# Nanobody mutations at the surface of a DUF309 protein

## The target and its site

The target is a DUF309 domain-containing protein from Planctomycetota, or possibly one domain of it.

Target sequence: MPEDPRYLHGISLFNEQYFFDAHDSWEDLWADTRDGDRQFYQALINAAVALYHWRNDNKKGARHVYSYFTERAPRYPSWHHGLNLGKLRDEMAALFARLEADVFEAAAVPKLETEGLEIPEAKPHEEM

The binder is a nanobody (VHH) of 118 residues, numbered sequentially along the chain and not by an antibody scheme.

Starting sequence: EVQLVESGGGLVQPGGSLRLSCTASGMISGILEMGWYRQAPGNQRELAATIDFGGITNYADSVKGRFTISRDKNTVYLQMNSLKPEDTAVYYCHLRLRVGVVDSADYWGQGTQVTVSS

Here is the predicted structure of the unmutated complex.
């Protein structure tokens, strides 16, 4: 029943807004995944990458990657692998509805809600 | 140290195809973007195609529909179809590498010549 450490670490990184590192952790897991959760991890990657692009003043890239998230995330239940994907979907939709008009604000970024998971400390690759 | 090794250039007739590849090696901390820029004699270096870590591609208008960029780990490929004489240029591999949490650095290959001539 324990989740993969890369999944859990990506959640921690995402919630501290280390979006590239979150993507990297989940992409490593995604590369090893051959089952129906492959697209679930990819949806989480899409969320992180879309937010990364918005923060770096690339609204076109952000919109493009967000469209992949909207395609993939609805394929899964609202709660999946101890993560409230439904809440993430709703919060991302509300946020990205204002993409063209708004400047990126860290306070508006969703936090991933989890249940029954032991979330590790975020350790981004700053030293690299 | 980061090194970019390019291959695939050459001489081809109009309408032909070439596939460029470029592999990044050394201390690769995180690839933000890879791609190809080209420079014809007497011109400035211009973007041909890029692909970022999220899979977002960007193409010059002059190559859309004819060139396809793709990436597998540290290697980027440029499939060039329906080549025209105006595609003649030196093609430079480009890498934008993550440095620390917020910074990046750009690296360039030595360039590979593509010549489209009858």
């Amino acid at each position: 029943m324990p989740e993969d450490p890369r999944y859990l670490h990506g959640i921690s990184l995402f919630n501290e807004q280390y979006f590239f590192d979150a993507h990297d952790s989940w992409e490593d897991l995604w590369a090893d995944t051959r089952d129906g959760d492959r697209q679930f991890y990819q949806a989480l990657i899409n969320a992180a990458v879309a937010l990364y692009h918005w923060r770096n003043d690339n609204k076109k890239g952000a919109r493009h990657v967000y469209s992949y998230f909207t395609e993939r995330a609805p394929r899964y239940p609202s709660w999946h692998h101890g993560l409230n994907l439904g809440k993430l979907r709703d919060e991302m939709a509300a946020l990205f509805a204002r993409l063209e008009a708004d400047v990126f604000e860290a306070a508006a970024v969703p936090k991933l809600e989890t249940e029954g998971l032991e979330i590790p400390e975020a350790k981004p690759h700053e030293e690299m | 140290e980061v090194q970019l090794v390019e291959s695939g250039g050459g001489l081809v007739q109009p309408g032909g195809s070439l596939r460029l590849s470029c592999t990044a090696s050394g201390m690769i901390s995180g690839i933000l973007e890879m791609g190809w820029y080209r420079q014809a004699p007497g011109n400035q270096r211009e973007l041909a195609a890029t692909i970022d870590f999220g899979g977002i591609t960007n193409y010059a208008d002059s190559v859309k529909g004819r060139f396809t960029i793709s990436r597998d780990k540290n290697t980027v490929y440029l499939q060039m179809n329906s080549l025209k004489p105006e595609d003649t240029a030196v093609y430079y591999c480009h890498l934008r590498l993550r440095v620390g949490v917020v910074d990046s650095a750009d690296y360039w290959g030595q360039g590979t010549q593509v010549t489209v001539s009858s």

The site is largely helical, with aromatic residues (Phe20, His23, Tyr52, His53, Tyr68) among charged ones (Asp21, Asp24, Arg55, Lys60). Loops contribute Gln17, Tyr18, Asn58 and the C-terminal tail from Pro124 to Met128.

Every structure and every effect on binding described here is computed, not measured. Each trial mutates the template, meaning the best design so far, and is compared with it. The first template is the starting sequence, which cannot be placed on the target with confidence.

## The CDR1 and CDR2 loops

Trial 1, S29N+F53Y, scores below the template. It puts an amide in CDR1 and adds a hydroxyl to an aromatic ring in CDR2. Neither design has a dependable binding mode, so contacts cannot explain the difference.

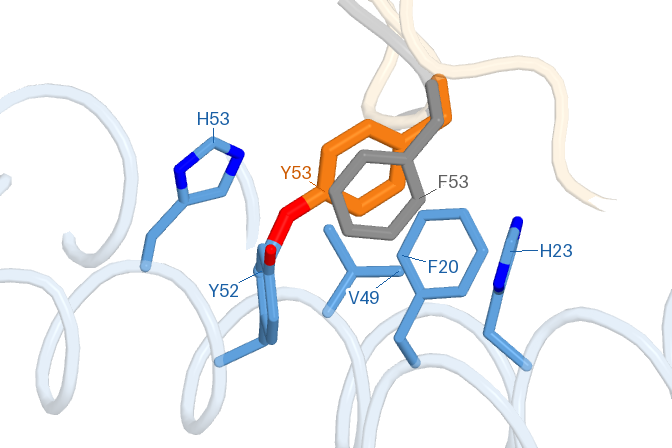
F53Y is shown with target Phe20, His23, Val49, Tyr52 and His53; in the close-ups, old side chains are gray, new ones orange and target residues blue. Here and below, any dashes link polar atoms that lie close in one sampled model; the description keeps to bonds found in a majority of the models.

In trial 2, L32M+F53T also comes in below the template. A flexible methionine replaces the branched leucine in CDR1, and the ring in CDR2 gives way to a small polar group. The placement stays uncertain, and the starting sequence is kept.

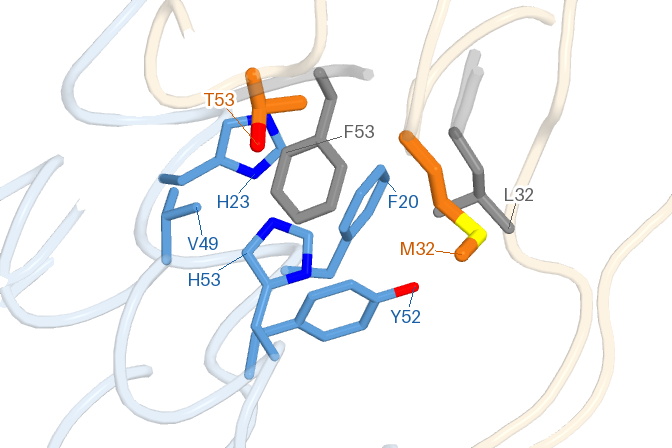
F53T and L32M are shown with target Phe20, His23, Val49, Tyr52 and His53.

G30D+L32M, in trial 3, scores below the template. Aspartate adds negative charge to CDR1 and restricts a backbone that glycine left free, but without a reliable model neither effect can be tied to the result.

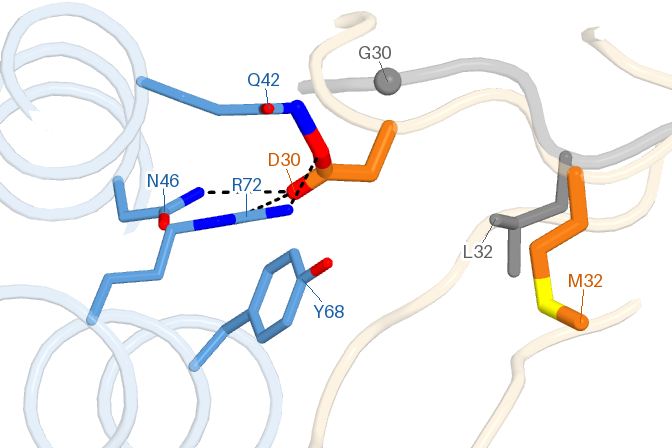
G30D and L32M are shown with target Gln42, Asn46, Tyr68 and Arg72, the old binder laid onto the new pose.

Trial 4 introduces L32K+F53S and falls below the template. Two hydrophobic side chains become charged or polar, which may leave less surface to bury, although there is again no trustworthy complex in which to check this.

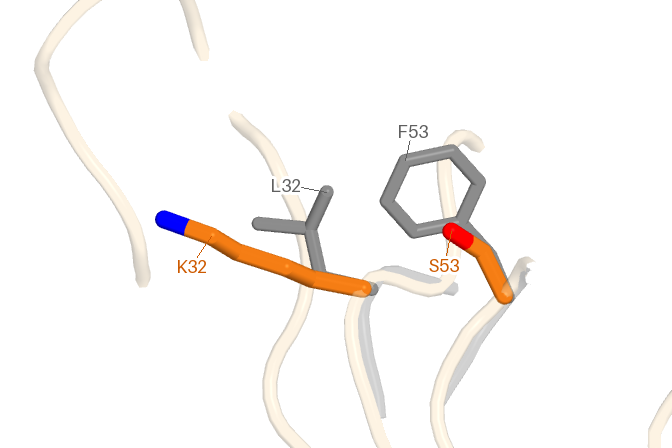
F53S and L32K are shown with the old binder laid onto the new pose and no target residue near enough to draw.

With D52H+N58E, both in CDR2, trial 5 scores above the template. A credible binding mode now emerges, in which binder His52 rests against target His53 while binder Glu58 has no consistent partner. Trading a carboxylate for a ring may suit this partly aromatic surface, though the two mutations are not tested separately.

This variant becomes the template. Its Phe53 lies among target Phe20, His23, Val49, Tyr52 and His53, and its Leu32 and Arg98 also meet target Phe20.

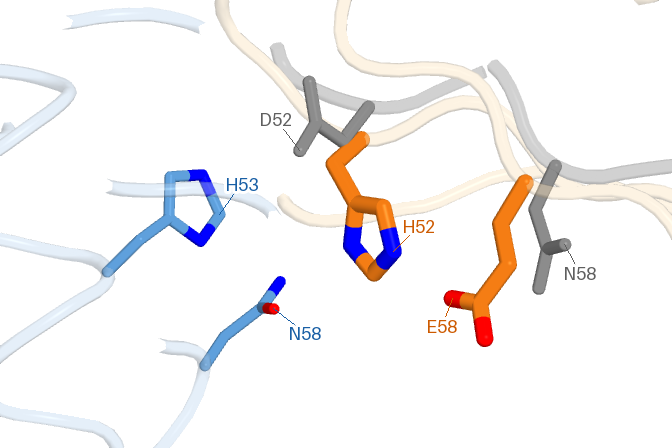
D52H and N58E are shown with target His53 and Asn58.

## CDR3 and the surface around target Phe20

V101D, the single mutation of trial 6, scores about level with the template. Binder Val101 in CDR3 lies against target Tyr18, whereas aspartate only grazes Tyr18, Tyr52 and Arg55.

The binder also shifts. Its Leu32 reaches target Tyr52, and its Ile56 leaves target His53 and Gly61 for Tyr68. Binder Glu58 forms a salt bridge with target Lys60, and binder Lys64 moves away from that like charge. These gains plausibly offset the lost packing, and the template keeps its valine.

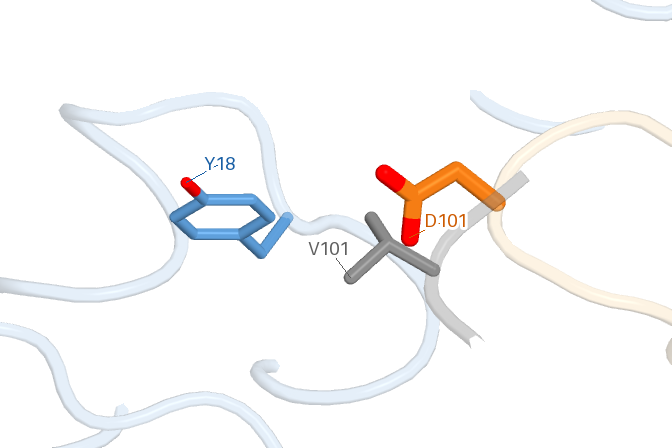
V101D is shown with target Tyr18.

Trial 7 makes G30A+L32V in CDR1 and scores far below the template. Binder Gly30 had brushed target Phe20 and Leu32 had pressed against it; the variant has no reliable placement at all. The shorter valine may fail to reach the ring, or alanine may disturb the loop, but the pair cannot be separated.

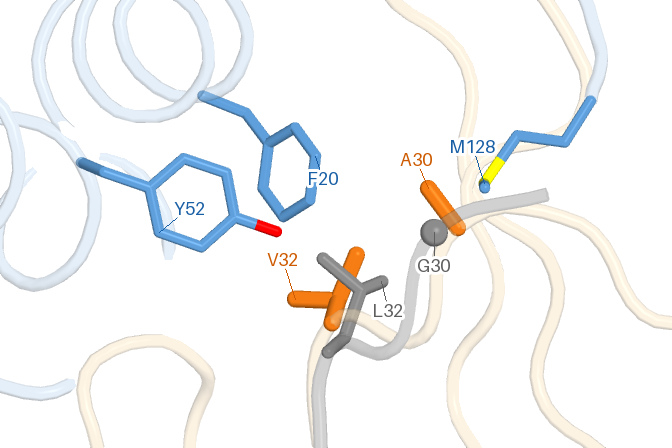
L32V and G30A are shown with target Phe20, Tyr52 and Met128.

The pair F53Y+R98G leaves trial 8 far below the template. The binding mode is lost again. In the template, Arg98 of CDR3 lies on target Phe20, forms a salt bridge with Asp21 and donates a hydrogen bond to the His125 backbone. Glycine has no side chain for any of this. The hydroxyl added at binder position 53 may also fit poorly into its crowded, largely aromatic surroundings.

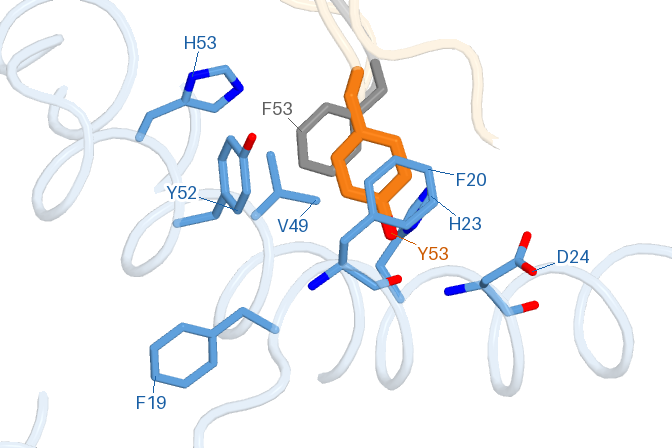
F53Y is shown with target Phe19, Phe20, His23, Asp24, Val49, Tyr52 and His53, the variant laid onto the earlier design's pose.

For L32Y+R98W, trial 9, the score is far below the template's. Both original side chains touch target Phe20, and with two bulky rings in their place the complex can no longer be modelled with confidence. Crowding is a possible cause, as is tryptophan's inability to form a salt bridge with target Asp21. The design from trial 5 remains the template.

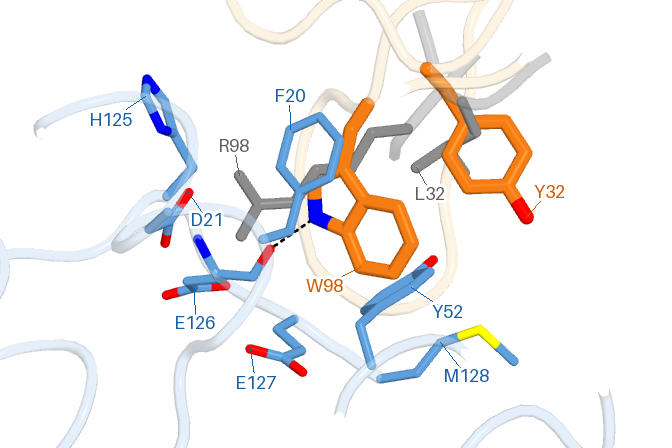
R98W and L32Y are shown with target Phe20, Asp21, Tyr52 and the tail from His125 to Met128.

## Target Gln17, Arg55 and the C-terminal tail

Trial 10 tests V102Y alone and scores above the template. Valine at this CDR3 position has no lasting contact, while tyrosine lies against target Arg55 and hydrogen-bonds to the backbone of Gln17. The gain probably comes from its longer reach and its pairing of a flat ring with a polar tip. Elsewhere, binder Leu32 gains target Tyr52 and binder Phe53 loses target His53. V102Y is carried forward.

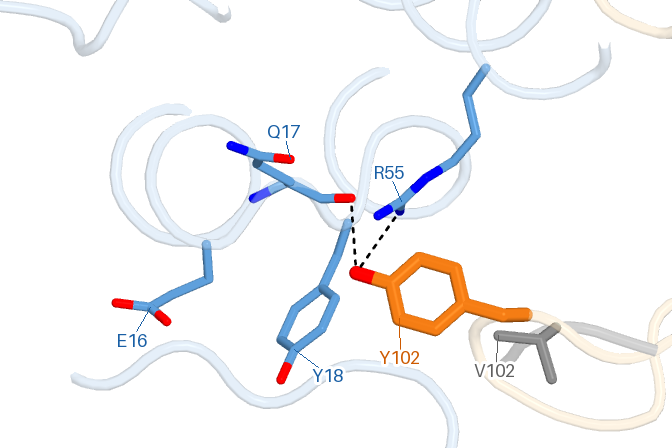
V102Y is shown with target Glu16, Gln17, Tyr18 and Arg55.

In trial 11, S29R+G30Y lifts the score above the template's. Where binder Gly30 only brushed target Phe20, Tyr30 packs against both Phe20 and His125 and hydrogen-bonds to the latter, linking helix and tail. Binder Arg29 just reaches target Met128, where serine had no regular partner. Binder Glu58 also gains a hydrogen bond to target Asn58, while binder Ile56 loses target His53 and Gly61.

The contacts suggest that the tyrosine matters more, but no variant isolates it. Both mutations enter the template.

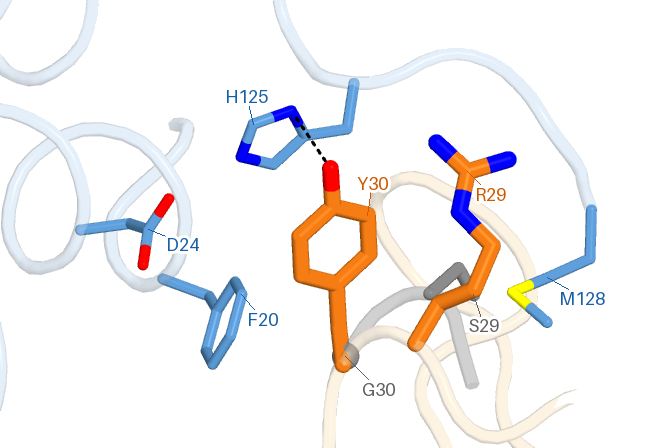
G30Y and S29R are shown with target Phe20, Asp24, His125 and Met128.

G54S+R98H puts trial 12 far below the template. Binder His98 still touches target Phe20, but the salt bridge to Asp21 becomes a hydrogen bond, and both the packing and the backbone hydrogen bond at His125 disappear. In CDR2, Ser54 gains a hydrogen bond to target His53, where glycine only skimmed His23. Binder Ile56 regains target Gly61, and binder Glu58 loses its bond to target Asn58.

Histidine is probably too short and too weakly charged to stand in for arginine. The variant is dropped, like the others that replace Arg98, although each carries a second mutation.

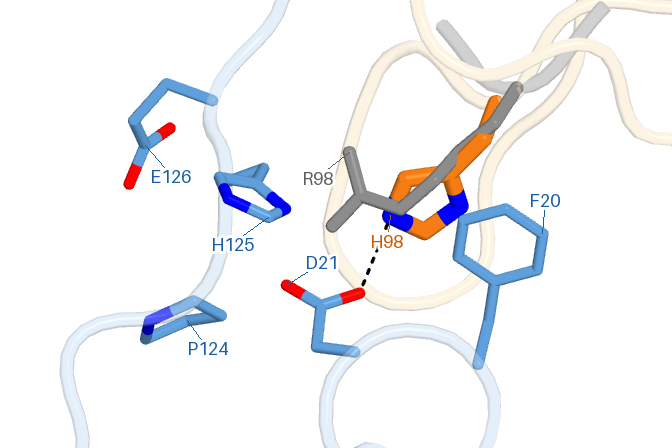
R98H is shown with target Phe20, Asp21, Pro124, His125 and Glu126.

Trial 13, Y30R+L32M, scores far below the template. Binder Arg30 keeps target Phe20 and forms salt bridges with Asp21 and Asp24, and binder Met32 touches both Phe20 and Tyr52, where the template's leucine touches only Phe20. However, the tyrosine's contacts with target His125 are gone, as is the hydrogen bond from binder Arg98 to that residue's backbone. New salt bridges apparently do not make up for a looser hold on the tail, though methionine may share the cost. The template is unchanged.

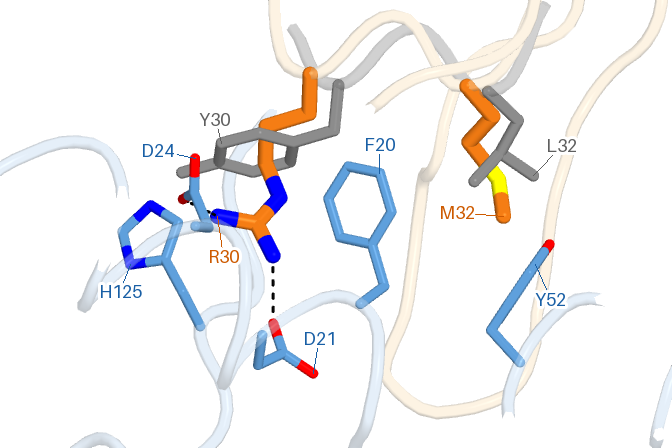
Y30R and L32M are shown with target Phe20, Asp21, Asp24, Tyr52 and His125.

With L32I+E33A in CDR1, trial 14 rises above the template. Binder Ile32 adds target Tyr52 to the Phe20 contact, while position 33 has no persistent contact before or after. Binder Val99 gains a backbone-to-backbone hydrogen bond with target Met128, and binder Tyr102 moves its hydrogen bond from the backbone of target Gln17 to that of Glu16.

Methionine also reached target Tyr52, so that contact alone is no guarantee. Isoleucine's stiffer shape may help, as may the removal of a negative charge facing an acidic target. Both mutations are kept.

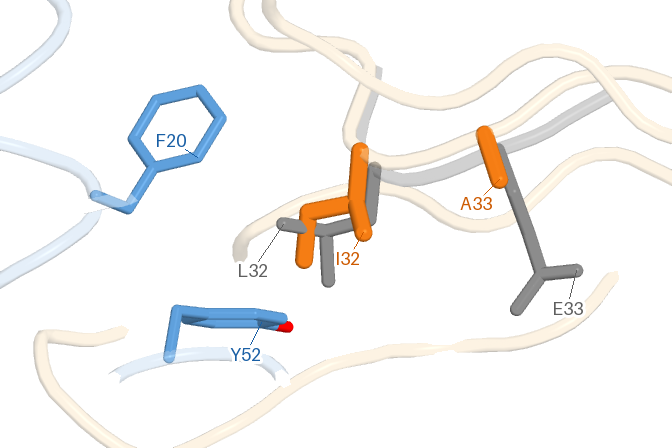
L32I and E33A are shown with target Phe20 and Tyr52.

Trial 15 makes G100R in CDR3 and lands far below the template. Glycine makes only slight contact with target Glu127, and arginine packs against it without forming a salt bridge. Binder Val99 loses its backbone hydrogen bond to target Met128, and binder Tyr102 regains its bond to target Gln17. Glycine may permit the loop shape needed for pairing with the tail, and it stays in the template.

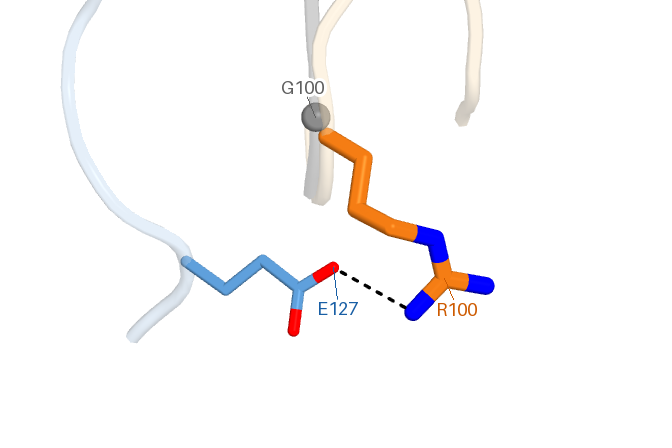
G100R is shown with target Glu127.

## The interface as a whole

The best design is that of trial 14, which carries S29R+G30Y+L32I+E33A+D52H+N58E+V102Y. It scores far above the starting sequence, although its predicted interface is only moderately confident.

Final sequence: EVQLVESGGGLVQPGGSLRLSCTASGMIRYIIAMGWYRQAPGNQRELAATIHFGGITEYADSVKGRFTISRDKNTVYLQMNSLKPEDTAVYYCHLRLRVGVYDSADYWGQGTQVTVSS

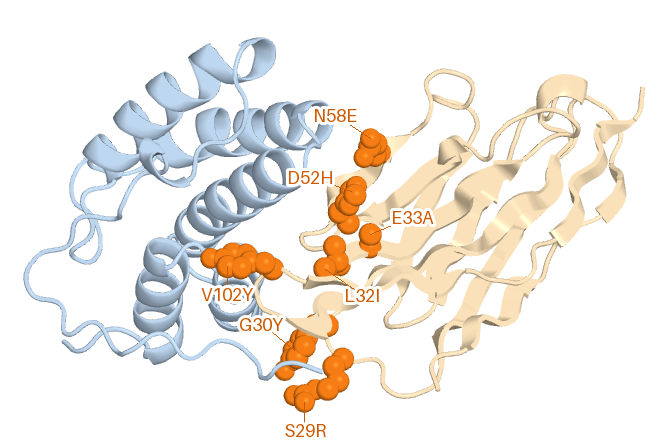
The final complex is shown with the target in pale blue, the binder in pale orange and the side chains that differ from the start as orange spheres.

## What the target wants from a binder

The predictions favor a cluster of binder side chains around target Phe20: tyrosine at position 30, isoleucine at 32, phenylalanine at 53 and arginine at 98. The arginine also pairs with target Asp21. Beside this cluster, binder His52 meets target His53, and binder Ile56 covers target Val65 and Tyr68.

They also favor holding the target's tail, with binder Tyr30 and Arg98 at His125, binder Arg29 and Val99 at Met128, and glycine at binder position 100. Tyrosine at binder position 102 extends the interface to target Glu16, Tyr18 and Arg55, while position 101 accepts valine or aspartate.

The models argue against replacing binder Arg98 or Phe53, although that evidence comes from paired mutations. They also disfavor arginine at binder position 100, and any apparent gain in charge pairing that comes at the expense of hydrogen bonds to the tail.